Mutating a minibinder against a bacterial cupin domain protein

The starting design is a 92-residue helical minibinder, and its target is a bacterial cupin domain protein.

Target: MPKAPAFVVAHLPDLPGTPCPCGTARRAFAEVESFPATVHLTEIAATAKVHYHKTLTETYVVQECDDDAFIELDGQAHPVRPGTAILISPGTRHRAVGKMKVIIFCTPKFDPNDEWFD

Starting binder: NKLKSKMGNLGKKGRKKLEKKERRIQTLAQKLAQLKRTGKDQKHFYKRYGGNPEDFASEEAFKEFKKEYPKGRAANKKLIKKYAKKLKEAKQ

The binder's helix 2 runs from target F7 and V8, past A30 and E31, to F110 and P112. Helices 2 and 3 both meet the target's proline-rich loop, P16 to P21, while the binder loop between them reaches target K49. All structures and outcomes here are computed from models of the interface, and none is measured. The starting design is the first lead, and each mutant is made from and compared with the current lead.

1. Problem: In D41S+F45L, binder D41 only grazes target T18, while F45 rests against target T18, C20, R27, F110 and P112. Is the pair predicted to improve binding, or is it a liability?

Solution: Neither; it's neutral, and the lead stays. S41 remains marginal, and L45 keeps all the ring's partners except R27, suggesting that a smaller hydrophobic side chain can serve here.

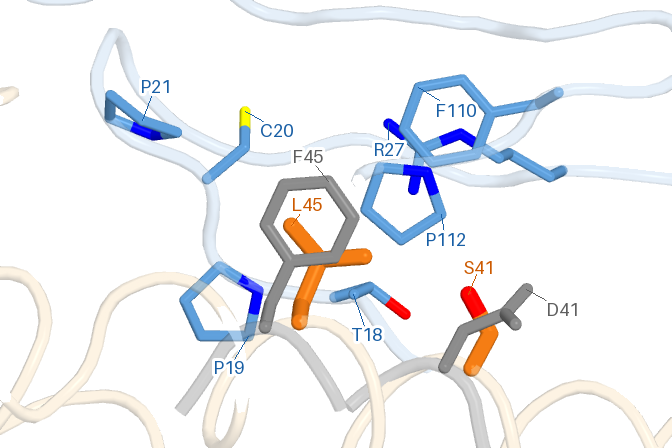
D41S+F45L near target T18, C20, R27, F110 and P112, with old side chains gray, new ones orange and target residues blue. These views use one predicted model apiece and draw its polar contacts as dashes; some don't hold up in repeat predictions, and the text doesn't count them.

2. Problem: Q30I+R37H alters helix 2, where Q30 hydrogen-bonds to the target's F7 backbone and touches V8, and R37 bonds to its A30 backbone. Would this tighten or loosen the modelled grip?

Solution: Tighten it, and the mutant becomes the current lead. Both hydrogen bonds go, but I30 lies against target P5, V8 and E31, and H37 still touches A30. Isoleucine plausibly suits the nonpolar P5 and V8, though either mutation could be responsible.

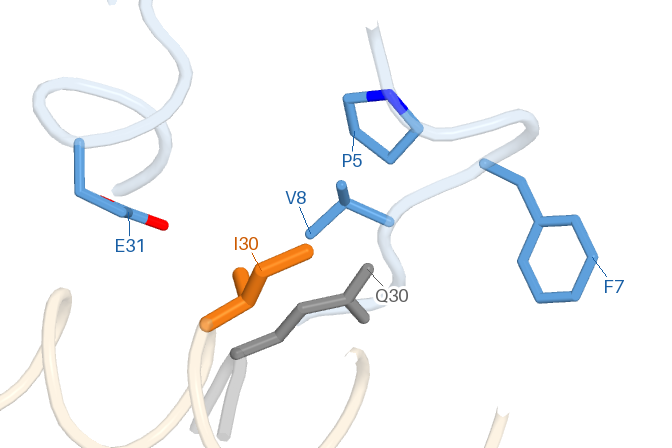
Q30I beside target P5, F7, V8 and E31.

3. Problem: D41L+A75L replaces binder residues that merely brush the target, D41 at T18 and R27, and A75 at P16. Assess whether it is likely to gain or lose affinity.

Solution: It is predicted to gain affinity and is carried forward. L41 reaches target F110 and P112, L75 meets P16, and binder Q34 shifts to bond with the target's R27 backbone. Covering nonpolar rings may help, although neither leucine is tested alone.

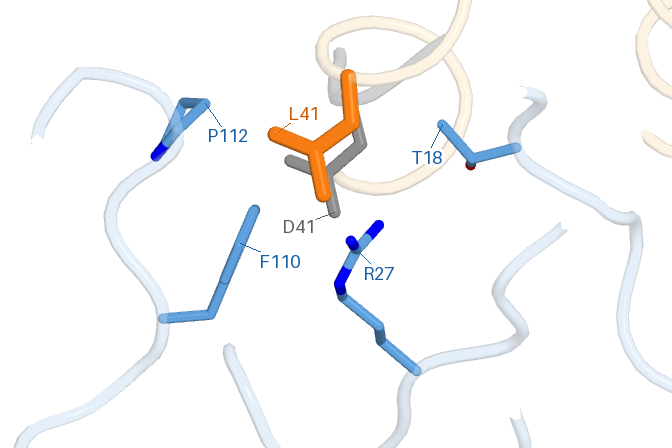
D41L among target T18, R27, F110 and P112.

4. Problem: L35F+L75Y puts aromatic rings in place of leucines that both contact target P16. Does it weaken predicted binding?

Solution: No, binding looks unaffected, and the lead stands. Both rings keep the proline contact, and Y75 adds a hydrogen bond to the target's D14 backbone without a net benefit.

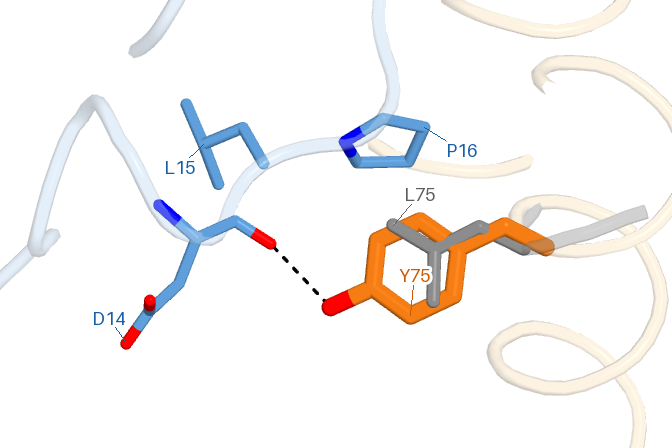
L75Y beside target D14, L15 and P16.

5. Problem: In L41D+D55M, binder L41 covers target F110 and P112, while loop residue D55 skims target P21 and K49. Comment on whether the pair favours or disfavours modelled binding.

Solution: It strongly disfavours binding and is dropped. M55 finds target F117, but D41 makes only glancing contact, and binder Q34 loses its bonds to the target backbone. Lost nonpolar cover may contribute, though this pair cannot pin the damage on position 41.

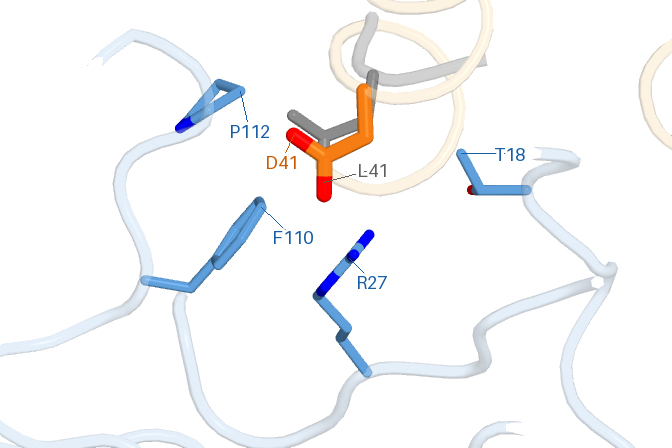
L41D near target T18, R27, F110 and P112.

6. Problem: L35W+A61P changes binder L35, against target P16, and helix 3's A61, which grazes target P21 and A46. Is this a predicted improvement or a liability?

Solution: It's a severe liability and is discarded. No reliable bound arrangement emerges, so there are no new contacts to read. Tryptophan may crowd the site, or proline may disturb the helix.

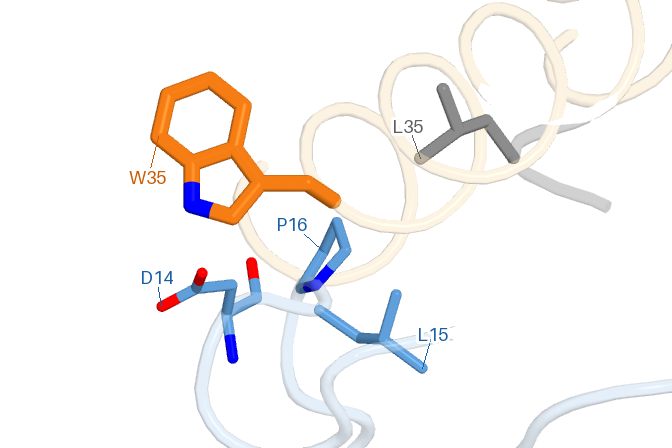
L35W laid onto the earlier design's pose, near target D14, L15 and P16.

7. Problem: R48I+A61D alters peripheral binder residues, R48 skimming target P112 and E115, and A61 skimming P21 and A46. Would the predicted grip tighten or loosen?

Solution: Neither, likely, so the lead remains. I48 has no lasting contact, and D61 touches target A46. The positive charge at 48 appears dispensable.

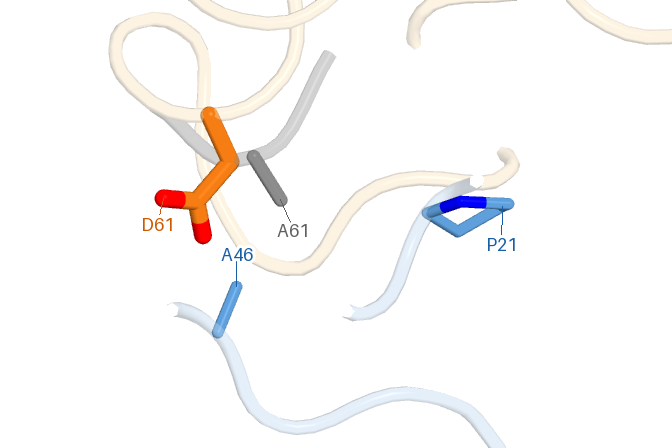
A61D beside target P21 and A46.

8. Problem: F65M+L75F changes helix 3, where F65 lies against target P19 and C20, and L75 against P16. Assess the likely gain or loss of affinity.

Solution: A large loss is predicted, and the mutant is set aside. M65 keeps P19 but loses C20, and F75 makes no steady contact. Since tyrosine is tolerated at 75, losing the ring at 65 is the likelier cause, though unproven.

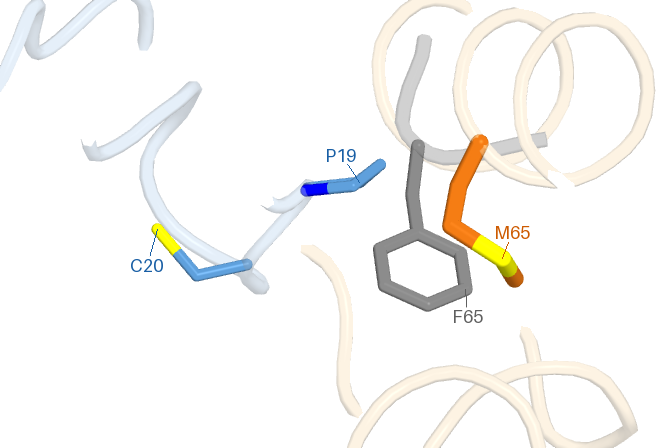
F65M against target P19 and C20.

9. Problem: Q34N+L41D shortens binder Q34, which bonds to the target backbone at R27, F29 and A30, and removes L41 from target F110 and P112. Does it weaken modelled binding?

Solution: No, binding looks unaffected, and the lead holds. N34 keeps the R27 and A30 bonds, while D41 makes only light contact. Leucine at 41 is therefore not essential: either N34 compensates, or mutant 5's loss owes much to D55M.

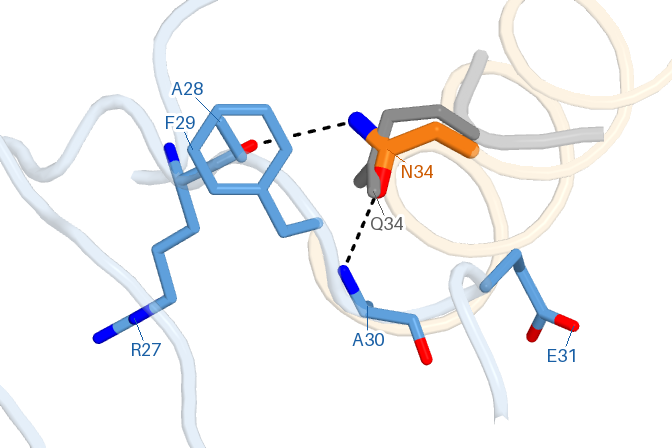
Q34N alongside target R27 to E31.

10. Problem: In L35M+R48E, binder L35 contacts target P16, and R48 brushes target P112 and E115. Comment on whether this favours or disfavours predicted binding.

Solution: It heavily disfavours binding and is not kept. The binder finds no dependable placement. Because isoleucine is tolerated at 48, repulsion between E48 and target E115 is more plausible than a need for arginine, but M35 may also matter.

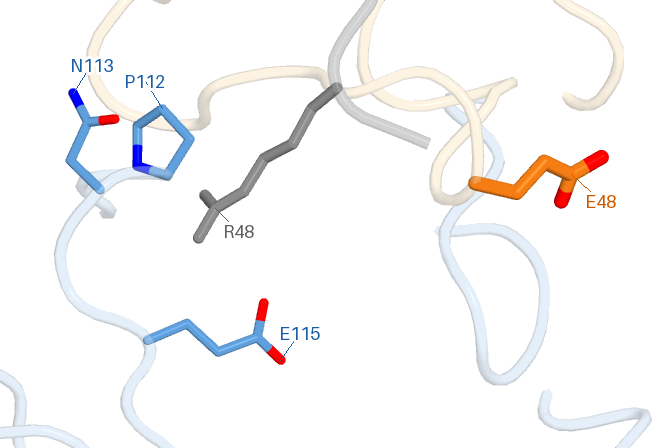
R48E laid onto the earlier design's pose, near target P112, N113 and E115.

11. Problem: N76E+L79V changes helix 3 residues that both sit against target P16. Is it expected to improve binding, or is it a liability?

Solution: It's a major liability and is rejected, with the bound position left uncertain. Valine may be too short and a poorer helix former, or E76 may sit badly near target D14.

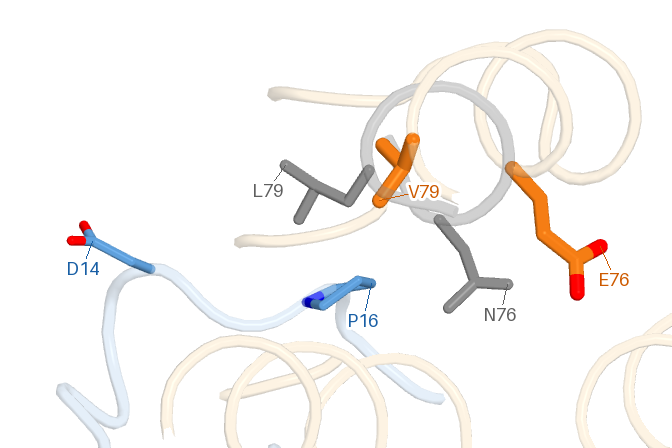
N76E+L79V laid onto the earlier design's pose, near target D14 and P16.

12. Problem: Q34Y+L79Y replaces binder Q34, bonded to the target's R27, F29 and A30 backbone, and L79, against target P16. Would it tighten or loosen the computed grip?

Solution: Loosen it greatly, so the lead stays. Y34 only brushes the target, Y79 has no stable contact, and binder L75 slips off P16. The rings may be too bulky to preserve either the backbone bonds or the fit around the proline.

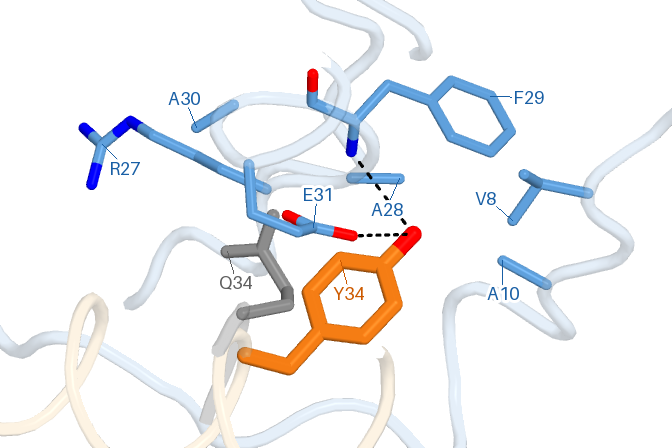
Q34Y near target V8, A10 and R27 to E31.

13. Problem: K2A+L75E changes helix 1's K2, which has no regular target contact, and L75, which touches target P16. Assess whether affinity is likely to rise or fall.

Solution: Likely neither; predicted affinity holds, as does the lead. A2 stays clear of the target, and E75 still meets P16, perhaps through its methylene groups. Position 75 apparently need not be hydrophobic.

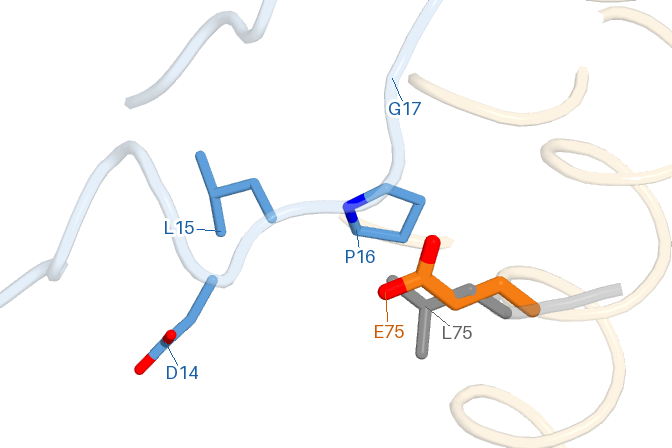
L75E beside target D14 to G17.

14. Problem: In Q26E+H37Q, binder Q26 bonds to the target's K3 backbone and touches P5, while H37 contacts target A30 and bonds to E31. Does the pair weaken predicted binding?

Solution: No, binding looks unaffected, and the lead is retained. E26 keeps only P5, and Q37 just grazes A30. The lost hydrogen bonds may matter little, or be offset as binder I30 and Q34 settle against target E31.

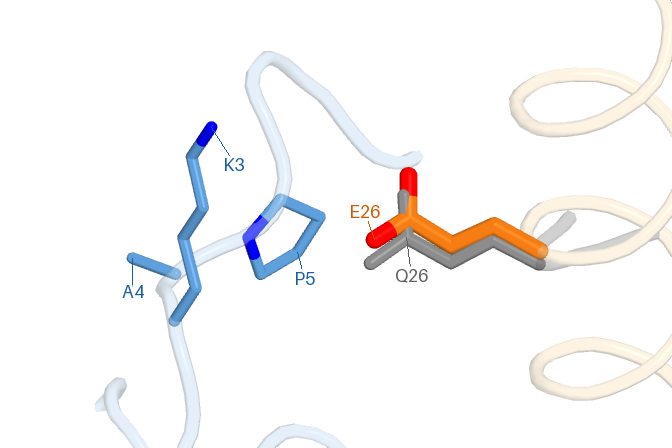
Q26E near target K3, A4 and P5.

15. Problem: T38N+Y49W alters binder T38, loosely touching target P16, T18 and R27, and Y49, which rests on target P21 and bonds to E115. Comment on whether it favours or disfavours modelled binding.

Solution: It does neither and is not adopted. N38 bonds to the target's R27 backbone, while W49 keeps P21 and trades the E115 bond for contact with F117. These changes may roughly balance.

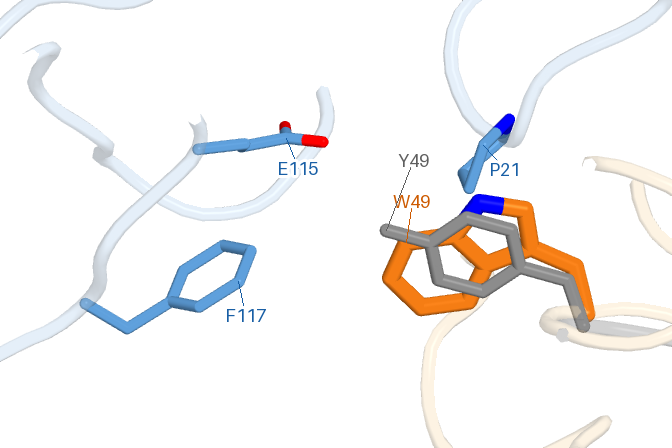
Y49W among target P21, E115 and F117.

16. Problem: E54Q+E68M removes negative charges from binder E54, which skims target K49, and E68, which lies against target P19. Is this a predicted improvement or a liability?

Solution: Neither; it's neutral, leaving the lead in place. Q54 and M68 repeat the old contacts, suggesting that neither charge contributes much.

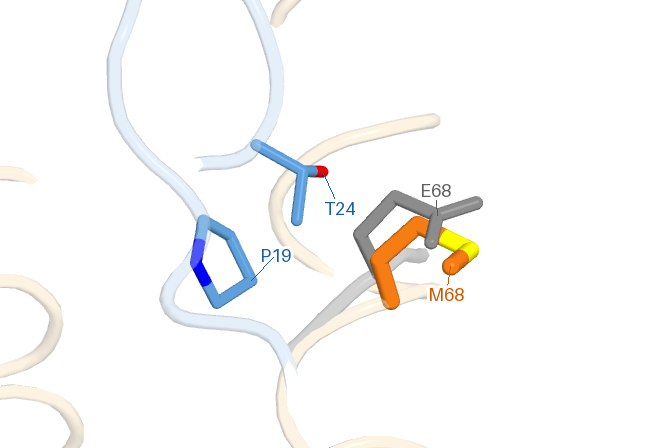
E68M near target P19 and T24.

17. Problem: In Q42N+F65Y, binder Q42 bonds to the target's G17 backbone and touches T18, while F65 covers target P19 and C20. Would the predicted grip tighten or loosen?

Solution: Loosen sharply, and the mutant is abandoned. No trustworthy complex emerges despite the conservative changes. Asparagine may fall short of G17, or tyrosine's hydroxyl may not fit against the loop.

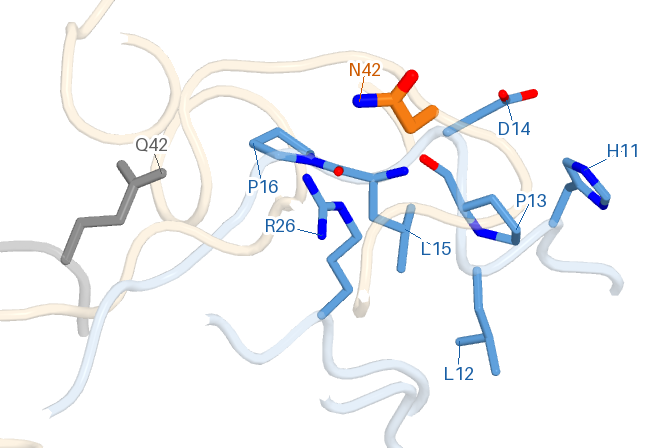
Q42N laid onto the earlier design's pose, with target H11 to P16 and R26.

18. Problem: Q26I+H44I replaces binder Q26, which meets target K3 and P5, and H44, which touches target P112. Assess whether it is likely to gain or lose affinity.

Solution: Likely neither; modelled affinity holds, and the lead is unchanged. I26 moves to target P2, I44 keeps P112, and binder R48 bonds to target N113. Both mutated positions seem permissive.

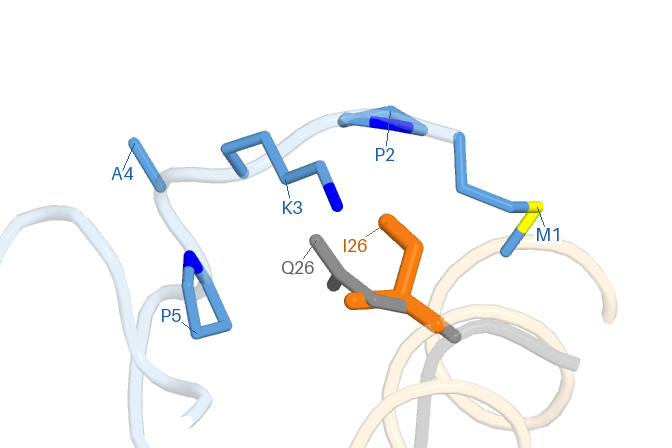
Q26I beside target M1 to P5.

19. Problem: Q34D+T38I changes binder Q34, bonded to the target backbone at R27, F29 and A30, and T38, which grazes target P16, T18 and R27. Does it weaken predicted binding?

Solution: No, it strengthens it, and the mutant becomes the current lead. D34 bonds to the target's F29, A30 and E31 backbone, and I38 settles against P16. A carboxylate suits backbone NH groups and isoleucine suits a proline ring, so either or both may explain the gain.

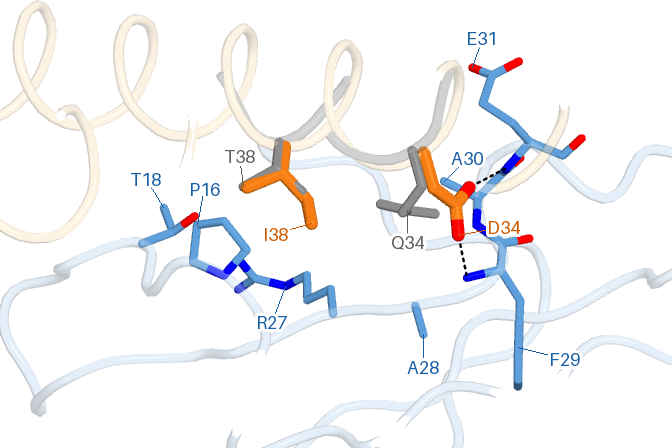
Q34D+T38I near target P16, T18 and R27 to E31.

The best design overall carries Q30I+Q34D+R37H+T38I+D41L+A75L. Its modelled interface is confident, and it is predicted to bind far better than the start.

Final binder: NKLKSKMGNLGKKGRKKLEKKERRIQTLAIKLADLKHIGKLQKHFYKRYGGNPEDFASEEAFKEFKKEYPKGRALNKKLIKKYAKKLKEAKQ

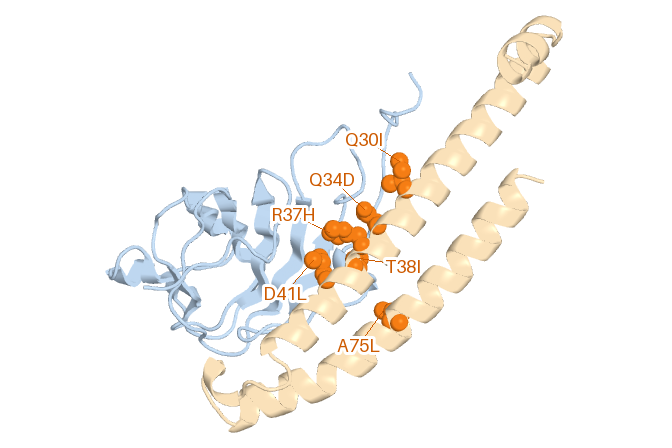
The final complex, with the target pale blue, the binder pale orange and side chains that differ from the start as orange spheres.

For this target, the predictions favour close, largely nonpolar cover of the P16 to P21 loop. Binder L35, I38, L75, N76 and L79 surround target P16, while binder F65 covers P19 and C20, and binder Y49 and F56 meet P21. Binder position 35 also accepts phenylalanine, 49 tryptophan, and 75 tyrosine or glutamate. Nearby, they favour binder I30 against target P5 and V8, and a hydrophobic residue at 45 against F110 and P112, with L41 a possible help.

The favoured polar contacts go to the target backbone: a compact hydrogen-bonding side chain at binder 34, aspartate in the best design, and glutamine at 42 reaching target G17. Binder positions 26, 37, 44, 54 and 68 tolerate the substitutions tried.

The predictions argue against disturbing binder Q42, F65, N76 or L79, and against tyrosine at 34, tryptophan or methionine at 35, glutamate at 48, methionine at 55 and proline at 61. Each warning comes from paired mutations, so it marks a suspect rather than a proven cause.